# Minibinder variants against UPF0147 protein NCAV_0890

The surface covered by this 93-residue minibinder lay along helices in the C-terminal part of the archaeal UPF0147 protein NCAV_0890 and ran onto its tail. It offered a tryptophan and a valine among serines, a glutamine and charged side chains of both signs.

Target sequence: MVISLASRRQQEKQEKERENKEKILKAVSILMSVADNTMTPKQVRQSIKDIINNLKDEKIDAGVRAANAISMLDELTQSPNVPSHMRVTLWQVVSVLESIRT

Starting binder sequence: SEEEINLIRAIKSIGRITTLNREMVAENGLEEEITEEQIEEIVDELMERLVNRFEALSEENVEILREIAREELRKPGLNYEVVLEPIDILLPN

Here is the predicted structure of the unmutated complex.
């Protein structure tokens, strides 16, 4: 089977977009688990909900959503209100978002 | 630029990994001296993970990252047996 260069590039673009969507959904799933935990401090829970809302805003490019979320997570993980195990979980979310390809 | 952004992200990732390692060592009282051979093994693994995760890292940027990682790993408070665990946690395959 012979595939043109243009057709191959379109397939790669669609796969990249699918992979990015899956990565965003994974990040949101982890963040929702942290937000749903009753032991999560209220201020931290609200920050996480804001990050989730940003990640879900499909009107914005996935790369831009990821960059904004990483910035908010970096700020949140510096807070003394975030326990160590939660900070590791949030760093794992940062790692997922950093893998998003633009 | 994308290359500059990914270099900064890679540097920050090294920092998170070494921070987590030091916390684990401090909690368990496991500090020991890491040999230069052990450092190079850790750096090789770390660079493989970073190159696979961050696109557009030039060979020049990889060499910068190697030296940063070596410098961080020479600081006290680390344990060779434990240091690979933070890498697996924060930079999974």
């Amino acid at each position: 089977m012979v595939i043109s260069l243009a057709s191959r590039r379109q397939q790669e673009k669609q796969e990249k977009e699918r992979e990015n969507k899956e990565k965003i959904l994974k990040a949101v799933s982890i963040l929702m688990s942290v937000a749903d935990n009753t032991m999560t401090p209220k201020q931290v829970r609200q920050s996480i909900k804001d990050i989730i809302n940003n990640l879900k805003d499909e009107k914005i490019d996935a790369g831009v959503r990821a960059a904004n979320a990483i910035s908010m997570l970096d700020e949140l993980t510096q807070s003394p209100n975030v326990p160590s195990h939660m900070r590791v979980t949030l760093w794992q979310v940062v790692s997922v978002l950093e893998s998003i390809r633009t | 630029s994308e290359e500059e952004i990914n270099l900064i992200r890679a540097i920050k990732s090294i920092g998170r990994i070494t921070t987590l390692n030091r916390e684990m060592v401090a909690e368990n009282g496991l500090e020991e001296e890491i040999t230069e051979e052990q450092i190079e093994e850790i750096v090789d693994e770390l660079m493989e993970r970073l190159v696979n995760r961050f696109e557009a890292l030039s060979e020049e940027n990889v060499e910068i990252l190697r030296e940063i990682a070596r410098e961080e790993l020479r600081k006290p408070g680390l344990n060779y047996e434990v240091v690979l665990e933070p890498i697996d946690i924060l930079l999974p395959n």

All structures were modelled, so every effect on binding is a prediction rather than a measurement. Each step changed the parent sequence, meaning the best design up to that point, and was compared with it.

## Helix 1 and the loop after helix 2

Step 1 combined K12Y and T19Y in the binder's first helix. Versus the parent sequence, the pair was predicted to bind far worse. K12 had formed a salt bridge with target D74 and T19 had rested against target W91, but the variant could not be placed reliably on the target. Lost charge or crowding by the larger rings could have been responsible, and neither change was tested alone.

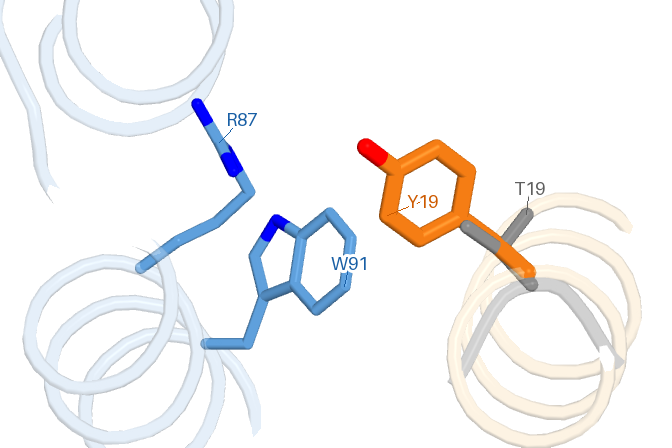
T19Y beside target R87 and W91, with the old side chain in gray, the new one in orange and target residues in blue. These views use one predicted model apiece and draw its polar contacts as dashes; some don't hold up in repeat predictions, and the text doesn't count them.

Step 2 paired E23L in helix 1 with E55G in the loop after helix 2, which in the model left the binder holding the target less tightly. Both glutamates had formed salt bridges, E23 with target R87 and E55 with target R101. Neither replacement kept a lasting contact, and binder R53 came off target S99. Removing two charge pairs plausibly cost more than the interface could absorb, and glycine may also have loosened the loop.

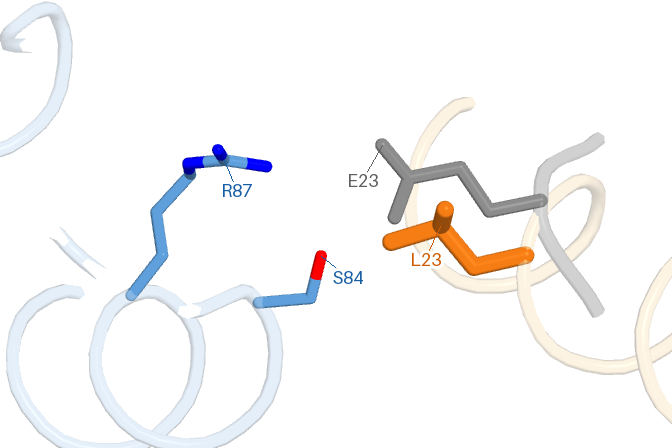
E23L with target S84 and R87.

Step 3 tried E55L, and the variant and the parent sequence were predicted to bind about the same. Leucine gave up both the packing and the salt bridge with target R101, and binder R53 again left target S99. Those contacts therefore seemed dispensable, which pointed to E23L, the glycine or their combination as the trouble in step 2. The starting design remained the parent.

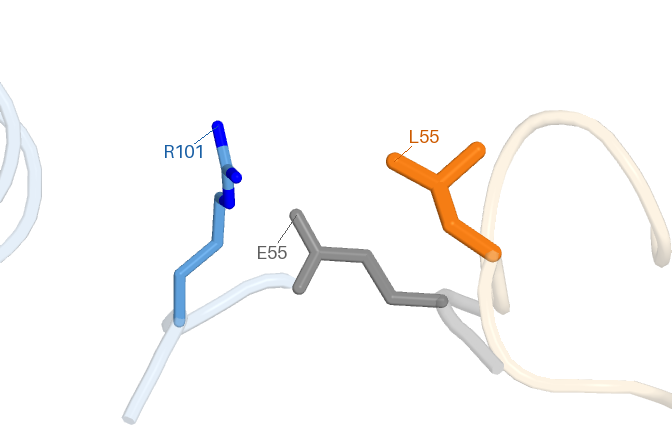
E55L with target R101.

Step 4 set L20E against the parent sequence, and computed binding was far worse. This helix 1 leucine had packed against target V88, and with glutamate no dependable bound arrangement emerged. A carboxylate pressed against valine would lose water without gaining a partner, a likely reason for the result.

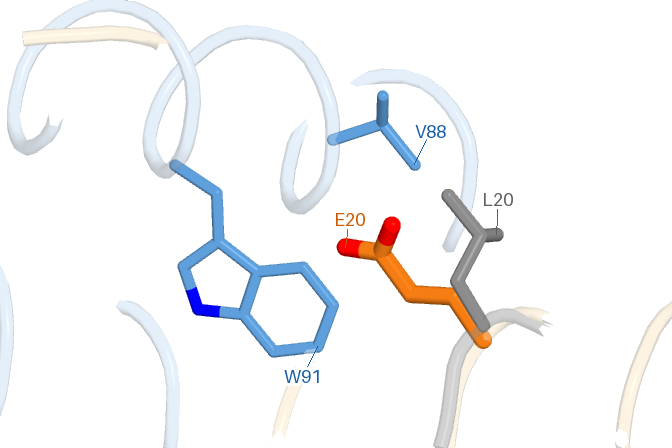
L20E near target V88 and W91, with the variant laid onto the earlier design's pose.

## The end of helix 2 and the supporting fold

Step 5 made R53H in helix 2. Compared with the parent sequence, it was predicted to bind better, and it was carried forward. Arginine had hydrogen-bonded to the backbone and side chain of target S95 and leaned on target S99. Histidine kept the backbone bond and packed against that same S95. Its compact ring may have supplied the bond with less flexibility to give up on binding.

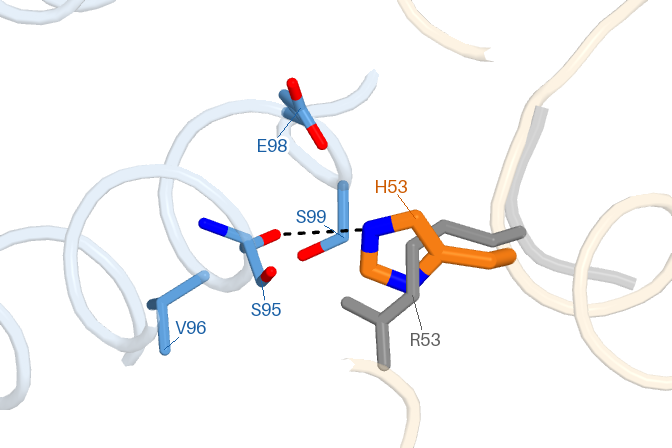
R53H with target S95, V96, E98 and S99.

Step 6 made F54Y at the adjacent loop position, which was expected to leave the binder less tightly bound. Tyrosine kept the ring's packing against target E98 and added a hydrogen bond to it, as did binder H53. These apparent gains did not explain the decline, and the parent kept phenylalanine.

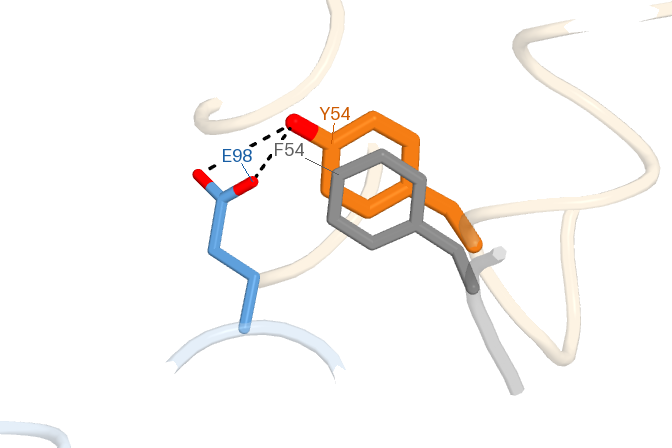
F54Y with target E98.

Step 7 made N21A in helix 1, and between the variant and the parent sequence, the variant was predicted to bind more tightly. Neither residue had a persistent target contact, and the salt bridge from binder K12 to target D74 disappeared, so the contacts offered no explanation. Alanine favors helices more than asparagine does and may have steadied this one. N21A joined R53H in the parent.

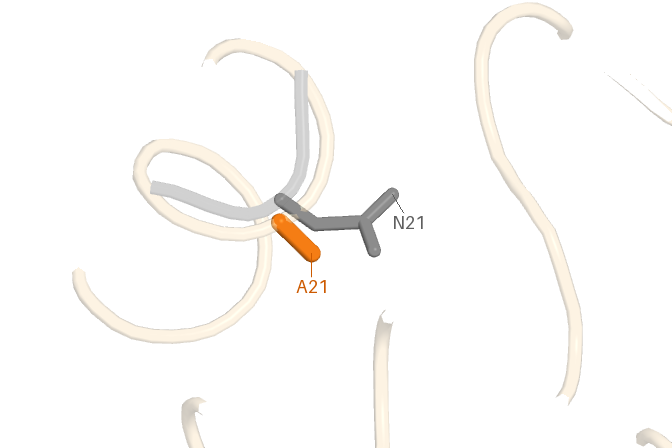
N21A, with no target residue close enough to be drawn.

## The surface around target W91 and E98

Step 8 tested I89T and L90K, both in helix 4, against the parent sequence, and predicted binding was far worse. I89 had packed against target Q92 and made a backbone hydrogen bond to it. L90 had covered target W91 and Q92, with a backbone hydrogen bond to target S95. The variant had no convincing placement, perhaps because polar side chains suited this packing poorly, though the two effects could not be separated.

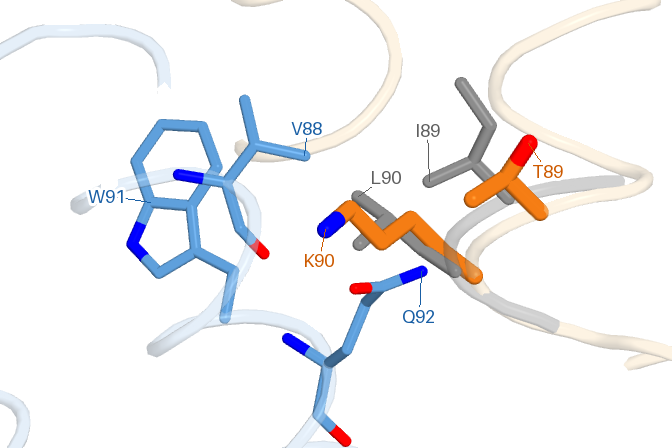
I89T and L90K near target V88, W91 and Q92, with the variant laid onto the earlier design's pose.

Step 9 made R16Y in helix 1. Relative to the parent sequence, it was computed to bind far worse. Arginine had lain against target W91 while forming a salt bridge with target E98, and with tyrosine the binder's position became uncertain. An aromatic ring can pack against tryptophan, but it presumably could not replace the positive charge.

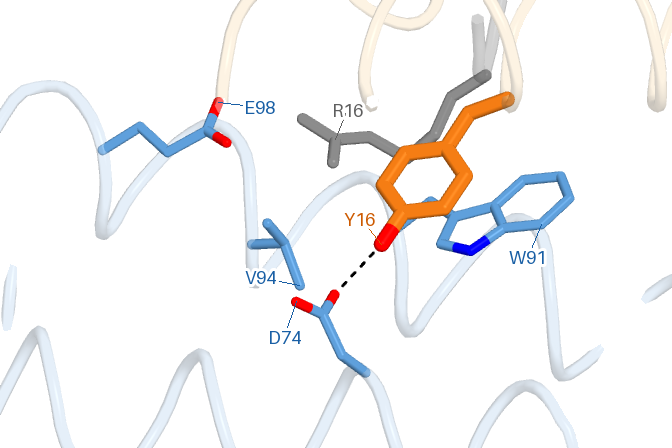
R16Y with target D74, W91, V94 and E98.

Step 10 tried F54Y again, now alongside A21, and the prediction had the binder gripping more tightly. Tyrosine once more packed against target E98 and hydrogen-bonded to it, while binder H53 lost its packing on target S95. Only N21A distinguished this variant from that of step 6, so the hydroxyl's value apparently depended on the background, in a way the contacts did not resolve. Y54 was carried forward.

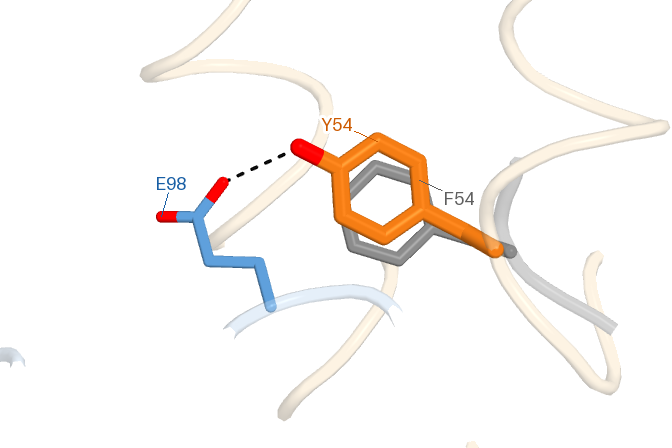
F54Y beside target E98.

Step 11 combined N6D in helix 1 with N61Q in helix 3, and the variant roughly matched the parent sequence in predicted binding. Position 6 only grazed target E98 before and after, and position 61 made no regular contact. Binder R9 gained a hydrogen bond to the backbone of target E98 without evident benefit. Neither change was kept.

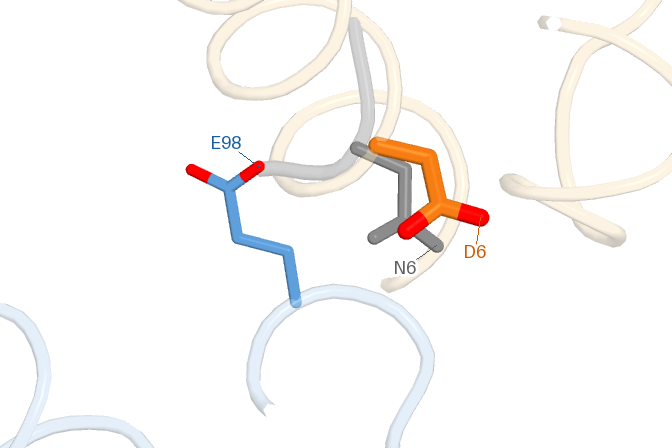
N6D with target E98.

## Helices 2 and 4 against target Q92 and S95

Step 12 compared H53L with the parent sequence, and modelled binding was far worse. In this parent, histidine had hydrogen-bonded to both the backbone and side chain of target S95 and touched target S99. Leucine retained only the latter contact, and binder L90 slipped off target Q92. Arginine and histidine can both donate side-chain hydrogen bonds, whereas leucine cannot, which probably accounted for the loss.

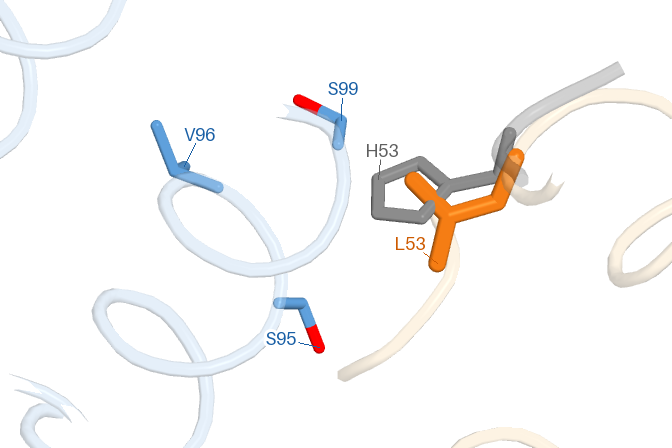
H53L with target S95, V96 and S99.

Step 13 made I89H in helix 4. Versus the parent sequence, it was predicted to bind worse. Histidine still packed against target Q92, with a side-chain hydrogen bond replacing the backbone one, and binder L20 gained contact with target W91. The contacts gave no clear cause, although a polar ring may have been costlier to bury than isoleucine.

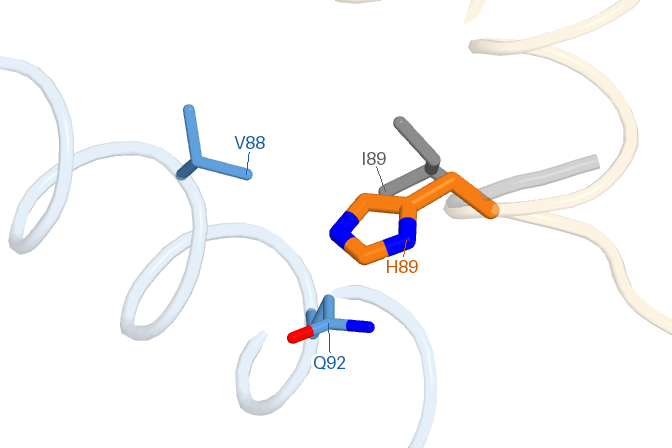
I89H with target V88 and Q92.

Step 14 made L90N, which was expected to leave the binder far less tightly bound. Leucine had packed against target W91 and Q92, and asparagine yielded no trustworthy complex. Because the two are similar in size, this suggested that the position needed a nonpolar surface, consistent with step 8. The parent kept both I89 and L90.

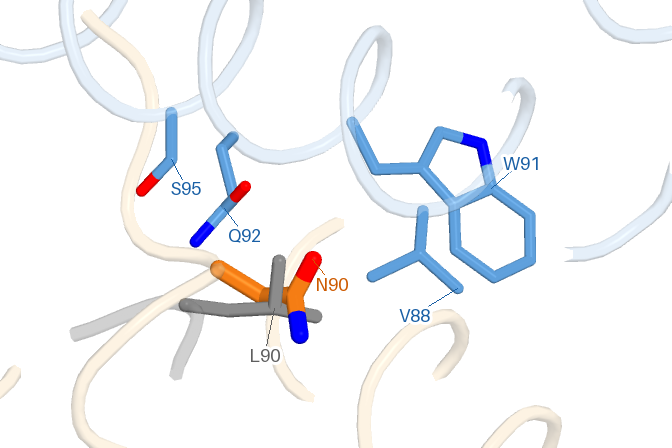
L90N near target V88, W91, Q92 and S95, with the variant laid onto the earlier design's pose.

## The target's tail and acidic side chains

Step 15 combined E2Q and S13M in helix 1, and the variant was predicted to bind more tightly than the parent sequence. E2 had hydrogen-bonded to target T102, which glutamine only brushed. S13 had made no stable contact, whereas the longer methionine reached target S95, possibly filling a gap. Elsewhere, binder R16 gained a salt bridge with target D74, binder N52 a backbone hydrogen bond to target R101, and binder H53 packing against target S95. Binder E55 lost its salt bridge with target R101. Both changes were carried forward, though this step alone could not divide the credit.

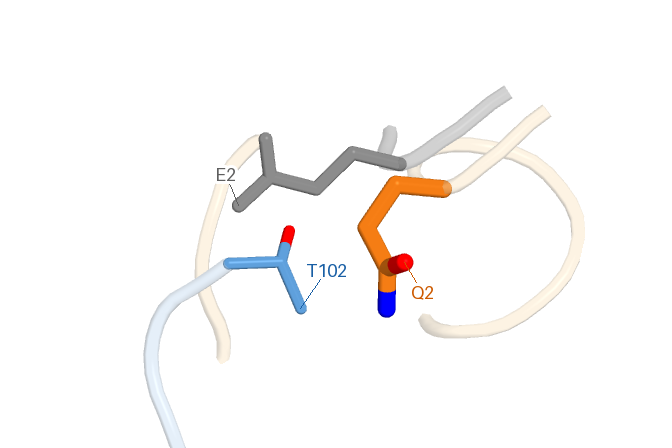
E2Q with target T102.

Step 16 weighed Y54N against the parent sequence, and computed binding was far worse. Asparagine lost both the packing and the hydrogen bond with target E98. Binder N52 and E55 also lost hydrogen bonds to target R101 and the target T102 backbone, respectively, although binder K12 regained its bridge to target D74. The short amide probably lacked the reach of an aromatic ring, which may also have positioned the loop.

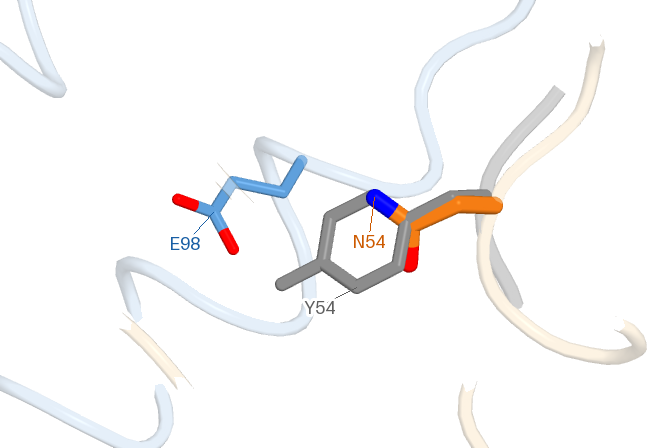
Y54N with target E98.

Step 17 made M13E. Compared with the parent sequence, it was predicted to bind far worse. Packing against target S95 gave way to a negative charge close to target E98, making repulsion a likely cause. The salt bridge from binder R16 to target D74 also went, as did the backbone hydrogen bond from binder I89 to target Q92.

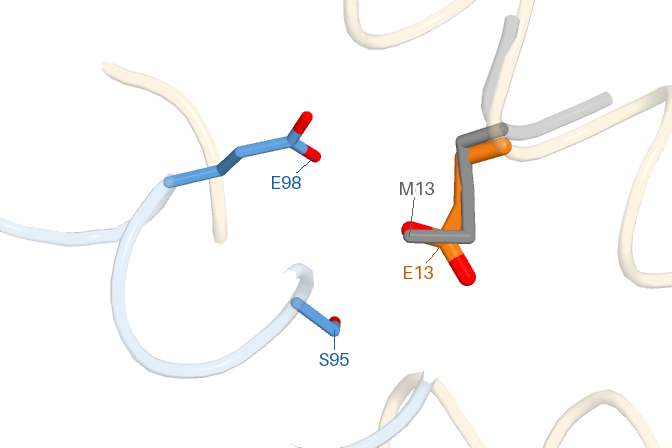
M13E with target S95 and E98.

Step 18 made the reversion Q2E, which in the model left the binder bound about as tightly. Both residues merely skimmed target T102, and binder E55 lost a hydrogen bond to that threonine. Since position 2 made little difference, S13M appeared to account for the gain in step 15. The parent kept Q2.

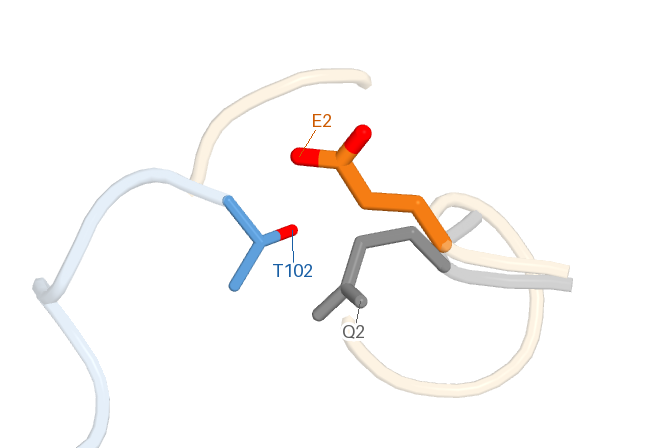
Q2E with target T102.

Step 19 combined R16W and Y54F, and the variant was predicted to bind far more weakly than the parent sequence. Tryptophan packed against target W91 and V94 but gave up the salt bridges to target D74 and E98. Phenylalanine stayed against target E98 without the hydrogen bond, and binder N52 and H53 lost their hydrogen bonds to the target. New contacts from binder R9, K12 and E23 to target I70, D74 and S84, respectively, did not compensate. The result fitted steps 9 and 10, but each change's share remained unknown and neither was kept.

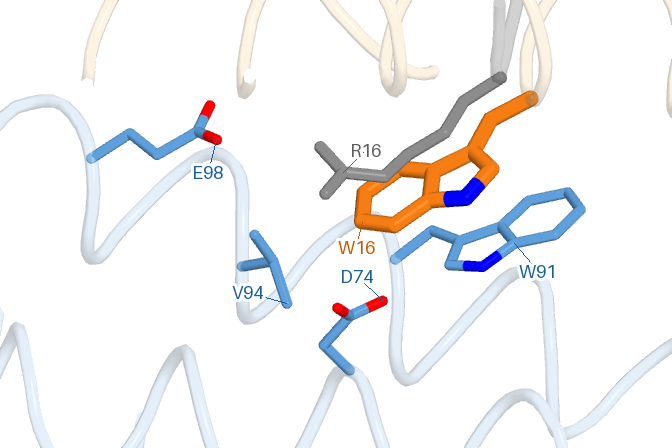
R16W with target D74, W91, V94 and E98.

## The interface as a whole

The best design overall came from step 15 and carried E2Q, S13M, N21A, R53H and F54Y. It was predicted to bind far better than the starting design, with a confidently modelled interface.

Final binder sequence: SQEEINLIRAIKMIGRITTLAREMVAENGLEEEITEEQIEEIVDELMERLVNHYEALSEENVEILREIAREELRKPGLNYEVVLEPIDILLPN

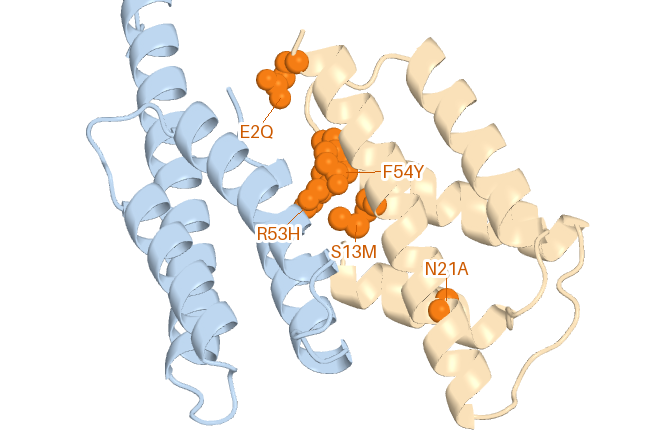
The whole final complex, with the target in pale blue, the binder in pale orange and side chains that differ from the start as orange spheres.

The predictions favored nonpolar packing over target V88, W91 and Q92, supplied by binder L20, I89 and L90, together with binder M13 against target S95. Around this they favored side chains that both packed and made polar bonds. In the binder, these were R16 across target W91, D74 and E98, H53 at target S95, and an aromatic ring at position 54 against target E98, preferably tyrosine once A21 was present. Binder positions 2, 6, 55 and 61 accepted at least one alternative, while K12, T19 and E23 were changed only in unfavorable pairs and seemed safest left alone.

The predictions counted against polar or charged replacements for the binder's interface leucines, a negative charge at position 13, an aromatic ring in place of R16, and loss of the hydrogen-bond donor at 53 or the ring at 54.